The starting design is a 77-residue minibinder that rests two of its helices against a bacterial PTS EIIB type-2 domain-containing protein. Every structure and every effect on binding described here is inferred by computation, and none has been measured.

Target sequence: MKVSKIMCACGSGLGSSLMVEMNIQDVLKKMGIEGISVSHSTTSDVKPGAADLFVVGRDLADFIKDVPEEQIIVLQNIIDKNELEEKLREKNIEA

Starting binder sequence: SKYEEYYEQLILIVEYYFDQGLDIEREINYPFETDDPELIKMAKDFLRELKDNPKIKTMKDGLRLLKKYFDKFLENQ

This is the structural model for those sequences.
């Protein structure tokens, strides 16, 4: 999928959202993908058109109703870099 | 992993340290109610460096430091 912007969010607060953002940037670098903007946001900012791909913690999954499922990654464990990498690879991301 | 709640607690400490000016001296001395000595040692070492290392200036700096310590801890489990 063509991705220019990734947005992440979790219900645990700013620190947890920043951690997920940093992990996404690290995984993208490992995958050799450049040119993607990664940001963190609040639950209220997770809406259609706000990003091309949304990465959210499991606690927020039920609050995201207007975004197509193909544009959403749900992390069961926000500190699990292997889960994140696997799910990002499944999207076949192109910058 | 079974360490997710402790990782989240340390993330919150970093957030409050930079955002609220939390005095972390108590947390350095007693970070967790657990009998896991390796987890306690990692948390103490991390919090000491968070406080004492002048290169750790922002919340992002602190979170990157935490990730370094926790990744190393998980590798040894």

The binder covers a hydrophobic patch formed by the target's L14, G15, L18, M19 and M22, using Y7 and I11 from helix 1 and M59 and L63 from helix 4. Along the rim, the binder's K60 pairs with target E21, its R64 and K67 with target D26, and its D71 with target K81. Back on helix 1, E4 lies against target N77, and E15 hydrogen-bonds to the backbone of target G15.

Each mutant is built on, and compared with, the best design so far, called the template. Substituted residues always belong to the binder, and the partners they touch belong to the target.

What happens with R64→F, which replaces an arginine that lies against M22 and forms a salt bridge with D26? The mutant is predicted to bind more weakly and is set aside. Phenylalanine still meets M22 but cannot pair with D26, which now has the binder's acidic D71 nearby, and binder M59 loses touch with L18. Leaving the target's negative charge less well balanced is a likely cost.

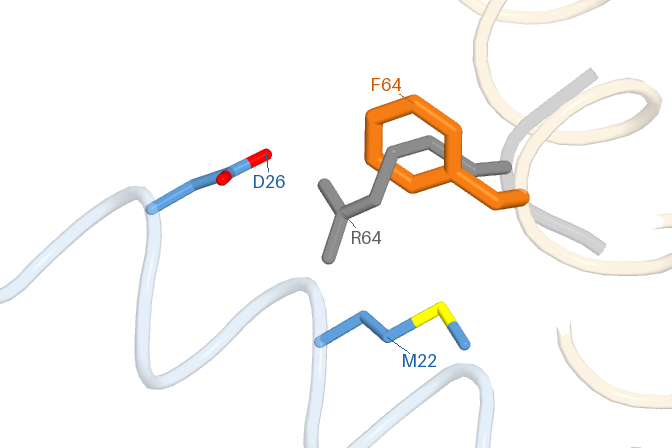
R64→F is shown beside target M22 and D26, with the old side chain in gray, the new one in orange and target residues in blue. These views use one predicted model apiece and draw its polar contacts as dashes; the text goes by what most predictions agree on, which may be fewer bonds.

Does it matter which basic residue is used, as in R26→K with K60→R? Binder R26, on helix 2, has no lasting contact with the target, while K60 touches L18 and M22 and pairs with E21. The mutant comes out ahead in the prediction, and both substitutions enter the template. K26 stays off the interface and R60 keeps the same partners, so the contacts do not explain the gain.

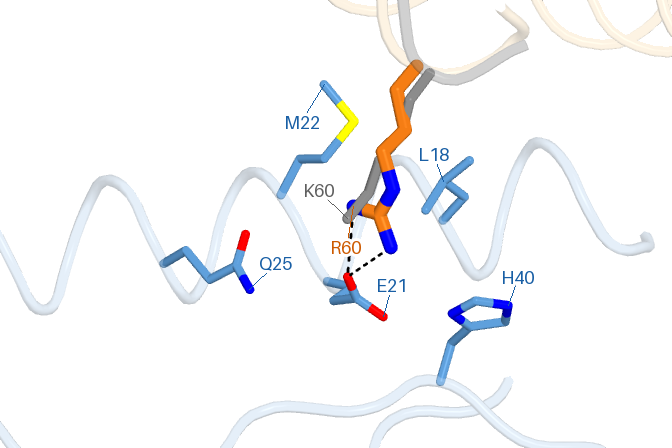
K60→R is shown among target L18, E21, M22, Q25 and H40.

What about R60→E with N76→R? R60 holds L18, M22 and E21, whereas binder N76 has no regular partner. The modelled interface deteriorates sharply. E60 makes no persistent contact, nor does R76. Binder M59 loses L14 and L18, and L63 loses M22, although K67 picks up M19. Repulsion between E60 and target E21 plausibly loosens this end of the helix, though the two substitutions are not tested apart.

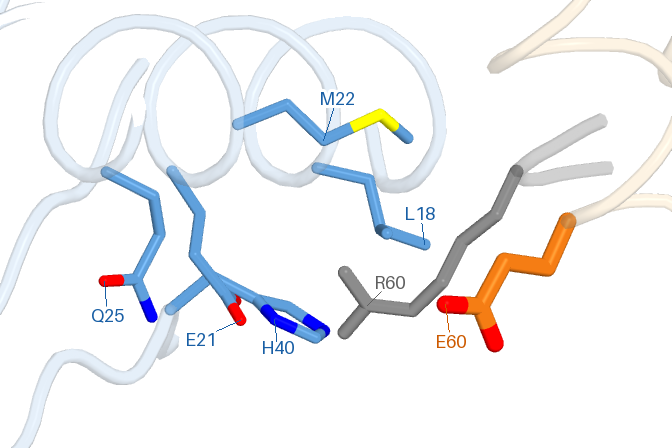
R60→E is shown among target L18, E21, M22, Q25 and H40.

How does Y7→K with K67→Q fare? Y7 rests on M19 and I79, and in this template K67 hydrogen-bonds to N23 and pairs with D26. Predicted binding is about the same, so the template stays. K7 keeps only I79, while Q67 retains the N23 bond and touches M19. Binder R64 takes up the salt bridge to D26, and E4 loses N77. The losses and gains may roughly cancel.

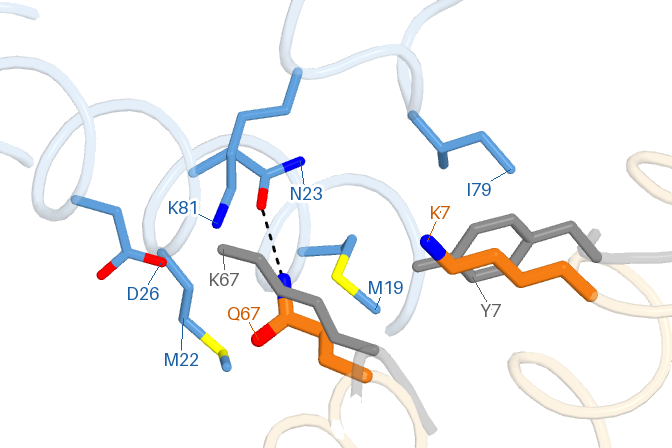
K67→Q and Y7→K appear with target M19, M22, N23, D26, I79 and K81.

What does one methylene group do in E4→D, where the glutamate lies against N77 and I79? This substitution is predicted to strengthen binding and is carried forward. D4 keeps I79 and now hydrogen-bonds to N77. The shorter side chain probably places its carboxylate better for the asparagine's amide, with less flexibility to give up.

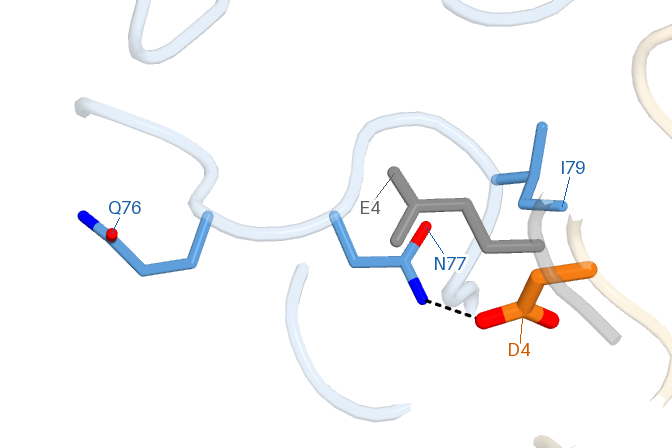
E4→D appears beside target Q76, N77 and I79.

What follows from E15→A with R60→Q? E15 touches L14 and G15 and bonds to the G15 backbone, while R60 spans L18 and M22 and pairs with E21. The mutant underperforms badly in silico. It cannot be placed reliably on the target, so there are no new contacts to read. Removing a polar anchor from each helix may leave too little to fix the binder's orientation.

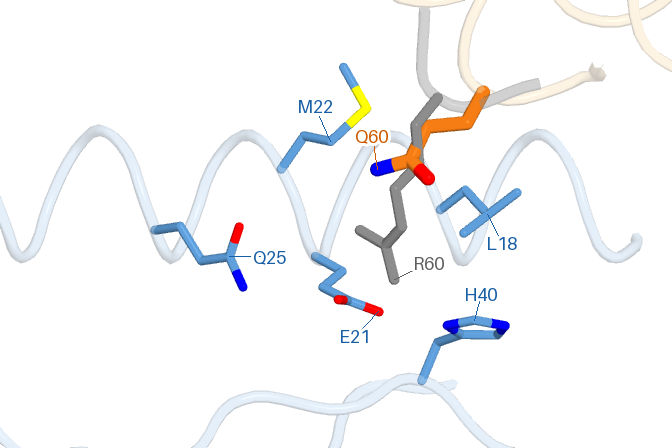
R60→Q is drawn with target L18, E21, M22, Q25 and H40.

And if D4→H is combined with M59→L? D4 bonds to N77 and touches I79, and M59 sits against L14 and L18. The mutant is predicted to bind far more weakly. Yet H4 keeps both the N77 bond and I79, L59 keeps both leucines, and the only loss is binder E15's close fit against G15. The contacts explain little here. The missing charge or leucine's branched shape could be responsible.

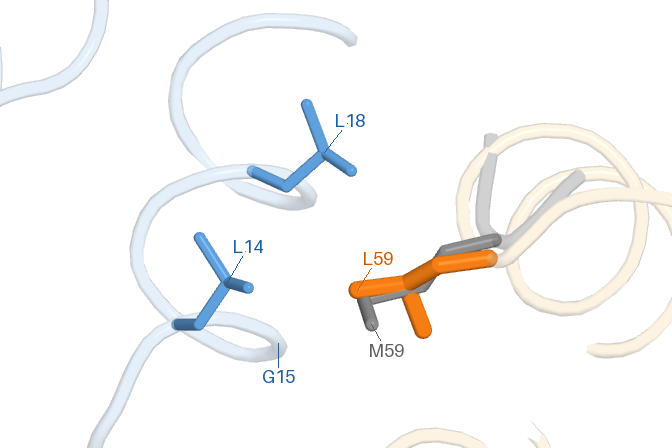
M59→L is drawn with target L14, G15 and L18.

How does the rim respond to two aromatics, D4→Y and K67→W? D4 has its N77 bond and I79 contact, while K67 bonds to N23, pairs with D26 and lies against the like-charged K81. The mutant comes out far behind in the prediction. Y4 spreads over N77, I78 and I79, and W67 touches only K81. Binder L63 loses G15, and R64 ends up near target K81. The added bulk apparently cannot repay the lost polar bonds.

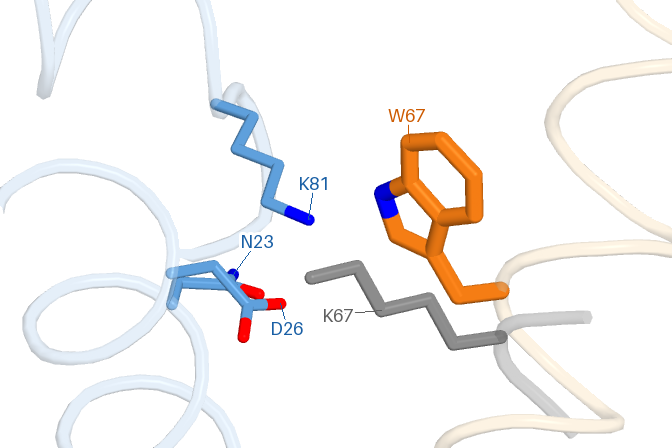
K67→W is shown near target N23, D26 and K81.

What of smaller replacements, D4→V and K67→H, for the aspartate beside N77 and I79 and the lysine beside N23, D26 and K81? Together they are predicted to weaken binding greatly. V4 touches only I79, and H67 merely grazes M19, N23 and K81. Valine's side chain cannot hydrogen-bond, and histidine may lack the reach and flexibility to serve lysine's partners.

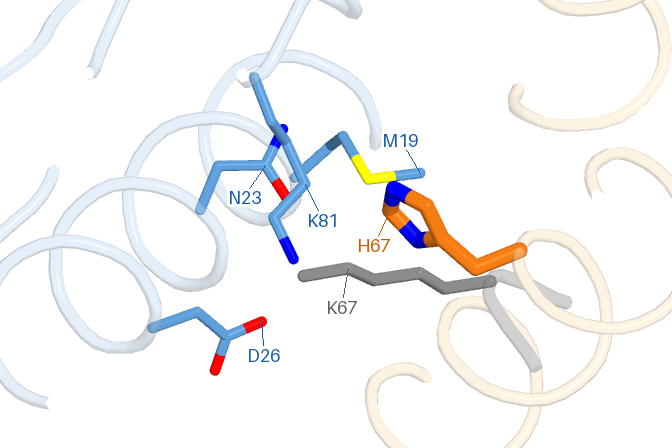
K67→H is shown near target M19, N23, D26 and K81.

What comes of S1→E with E8→F, given that S1 has no settled contact and E8 leans on I79? The modelled interface is essentially as good as before, and neither substitution is kept. E1 remains free, while F8 touches I78 as well as I79. Extra hydrophobic contact at this edge seems to bring little.

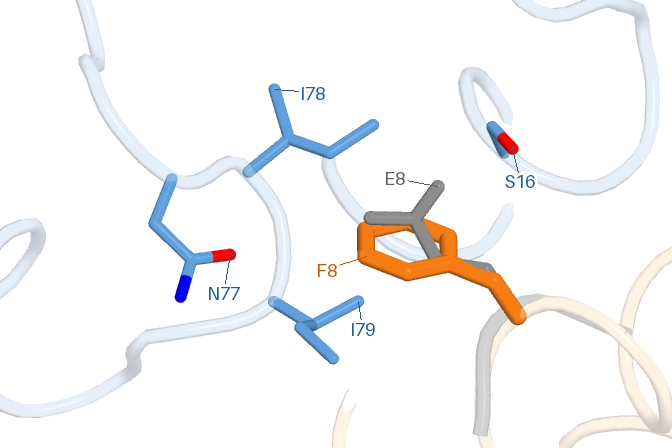
E8→F appears with target S16, N77, I78 and I79.

Where does a pair of lysines, D4→K and R60→K, leave the design? D4 engages N77 and I79, and R60 engages L18, M22 and E21. The mutant underperforms by a wide margin in silico. K60 keeps all of arginine's partners, but K4 only rests against N77, without the hydrogen bond or I79. That points toward position 4, although reversing part of the earlier favorable pair may also contribute.

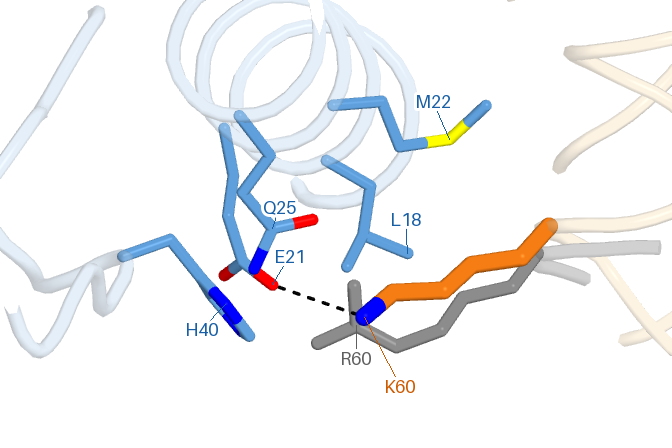
R60→K appears with target L18, E21, M22, Q25 and H40.

What if the same aspartate and arginine, with their bonds to N77 and E21, undergo D4→Y and R60→Q? Binding is predicted to be much weaker. Y4 touches N77, I79 and D80 without a hydrogen bond, and Q60 keeps only L18. Binder E15 loses L14, and K67 trades its N23 bond for contact with M19. Giving up polar anchors at both ends of the site probably unsettles the fit.

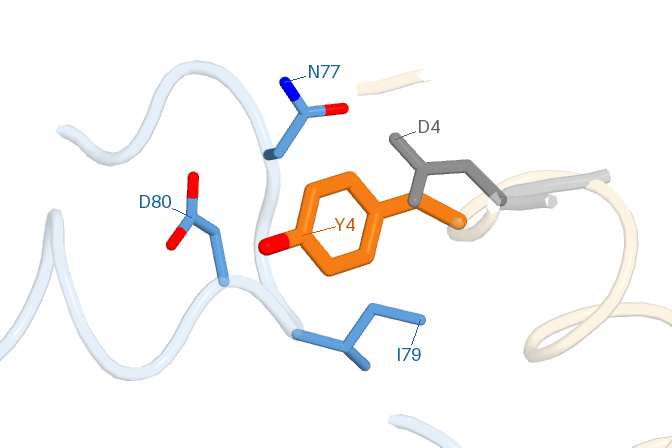
D4→Y is drawn beside target N77, I79 and D80.

What does D4→L do alone, replacing the aspartate at N77 and I79 with a nonpolar residue of similar shape? The mutant comes out behind in the prediction. Leucine touches both neighbors but makes no hydrogen bond. With no second substitution to confuse matters, this suggests that the carboxylate contributes something that filling the space does not.

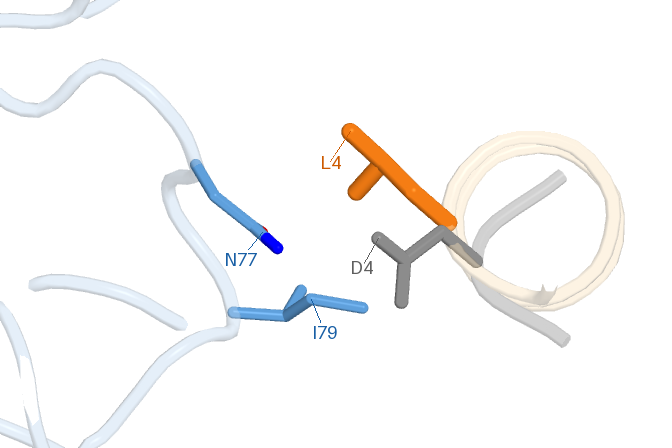
D4→L is drawn beside target N77 and I79.

How about Y7→M, which puts a flexible chain in place of the ring lying on M19 and I79? The prediction is about level, and the template keeps its tyrosine. M7 holds only I79, while binder K67 gains contact with M19. As with Y7→K, position 67 covers the target methionine, which may be why losing the ring is tolerated.

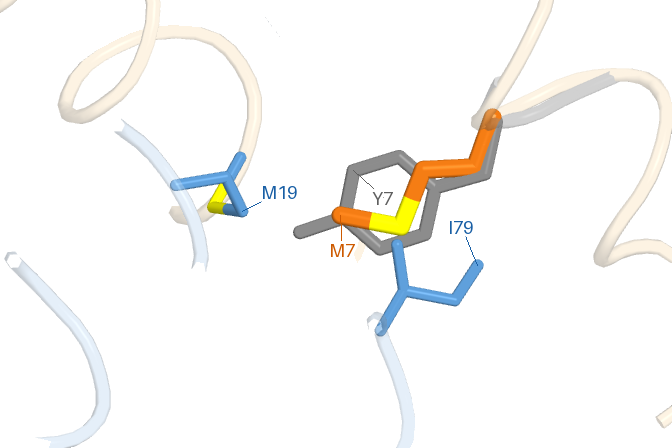
Y7→M is shown against target M19 and I79.

What happens when D19→E accompanies K67→Q? Binder D19 has no stable contact, while K67 bonds to N23, pairs with D26 and sits against the positive K81. The mutant is predicted to bind more tightly and becomes the template. The longer E19 reaches L14, and Q67 keeps the N23 bond while touching target M19. Binder R60 gains a hydrogen bond to Q25, though R64 now lies near K81. A neutral glutamine may ease repulsion while R64 looks after D26. Still, K67→Q brought no net gain alongside Y7→K, so neither substitution can claim the credit alone.

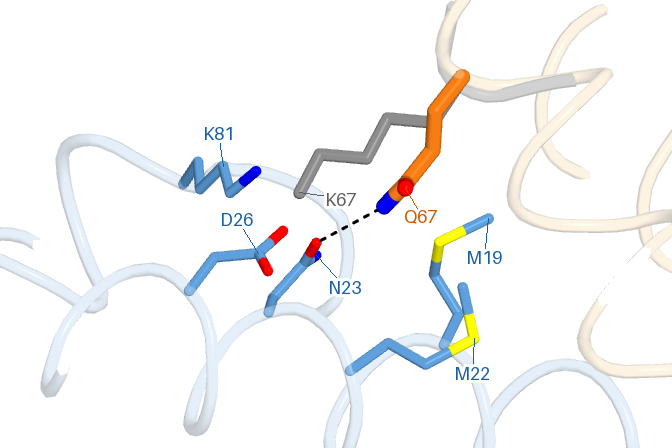
K67→Q is shown among target M19, M22, N23, D26 and K81.

How does this template take D4→L with R64→E? D4 still engages N77 and I79, and R64 touches M22 and pairs with D26, close to K81. The modelled interface deteriorates severely. L4 keeps its neighbors without the hydrogen bond, E64 keeps only M22, and binder E8 loses I79. Leucine was already unfavorable alone, and an acid facing D26 probably adds to the cost.

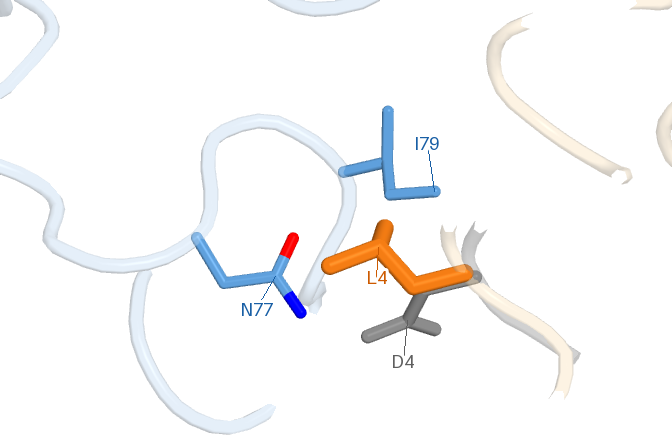
D4→L appears next to target N77 and I79.

Does anything follow from F32→L, in a binder loop where the phenylalanine makes no sustained contact with the target? Predicted binding is practically unchanged, and the substitution is not kept. L32 also stays away from the target, which is presumably why it matters so little.

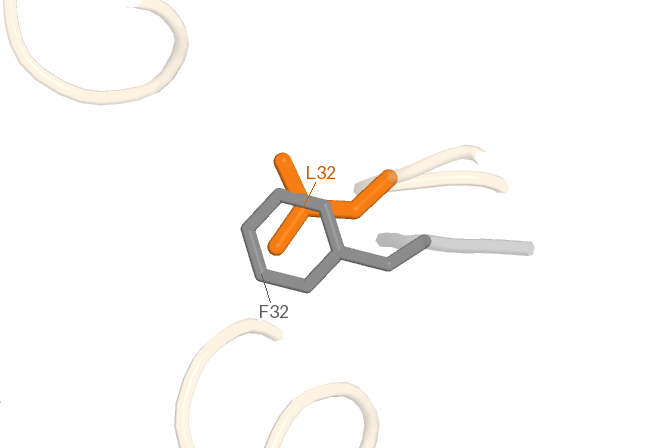
F32→L is shown with no target residue near enough to draw.

What is the effect of D4→W with I11→V? D4 bonds to N77 beside I79, and I11 fits against G15 and M19. The mutant falls far behind in the prediction. W4 touches N77, I79 and D80 but forms no hydrogen bond, and the shorter V11 keeps G15 while losing M19. Both the lost polar anchor and the thinner hydrophobic core could contribute.

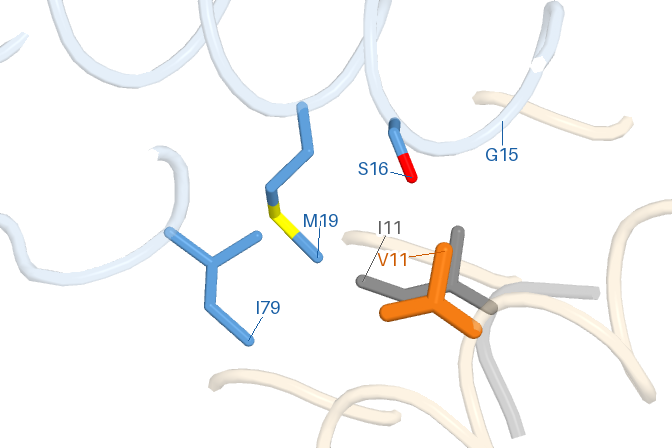
I11→V is shown with target G15, S16, M19 and I79.

The best design overall carries E4→D, D19→E, R26→K, K60→R and K67→Q. It is predicted to bind far more tightly than the starting design, and its interface is modelled with confidence.

Final binder sequence: SKYDEYYEQLILIVEYYFEQGLDIEKEINYPFETDDPELIKMAKDFLRELKDNPKIKTMRDGLRLLQKYFDKFLENQ

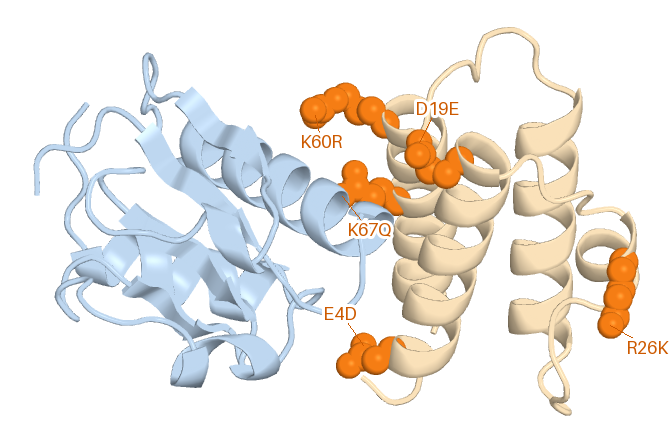
The whole final complex is shown with the target in pale blue, the binder in pale orange and the side chains that differ from the start as orange spheres.

What, then, does this target want from a binder? The predictions favor a hydrophobic center, with binder I11, M59 and L63 covering the target's L14, G15, L18, M19 and M22. L63 is never varied, and even conservative changes at 11 and 59 occur in much poorer mutants, though always alongside the loss of D4. Binder positions 7 and 8, beside target I79, appear more forgiving.

Around that center, the predictions favor closely matched polar side chains. The clearest case is a short acid at binder position 4, bonded to target N77. The preferred design also has E15 at the target's G15 backbone, E19 reaching L14, and a neutral Q67 bonded to N23. Positions 60 and 64 suit long basic side chains, which can lie across target M22 while pairing with E21 and D26. The changes to avoid, as modelled, are putting acids at 60 or 64 and trading the rim's polar anchors for hydrophobic bulk, even when the larger side chain touches more of the target.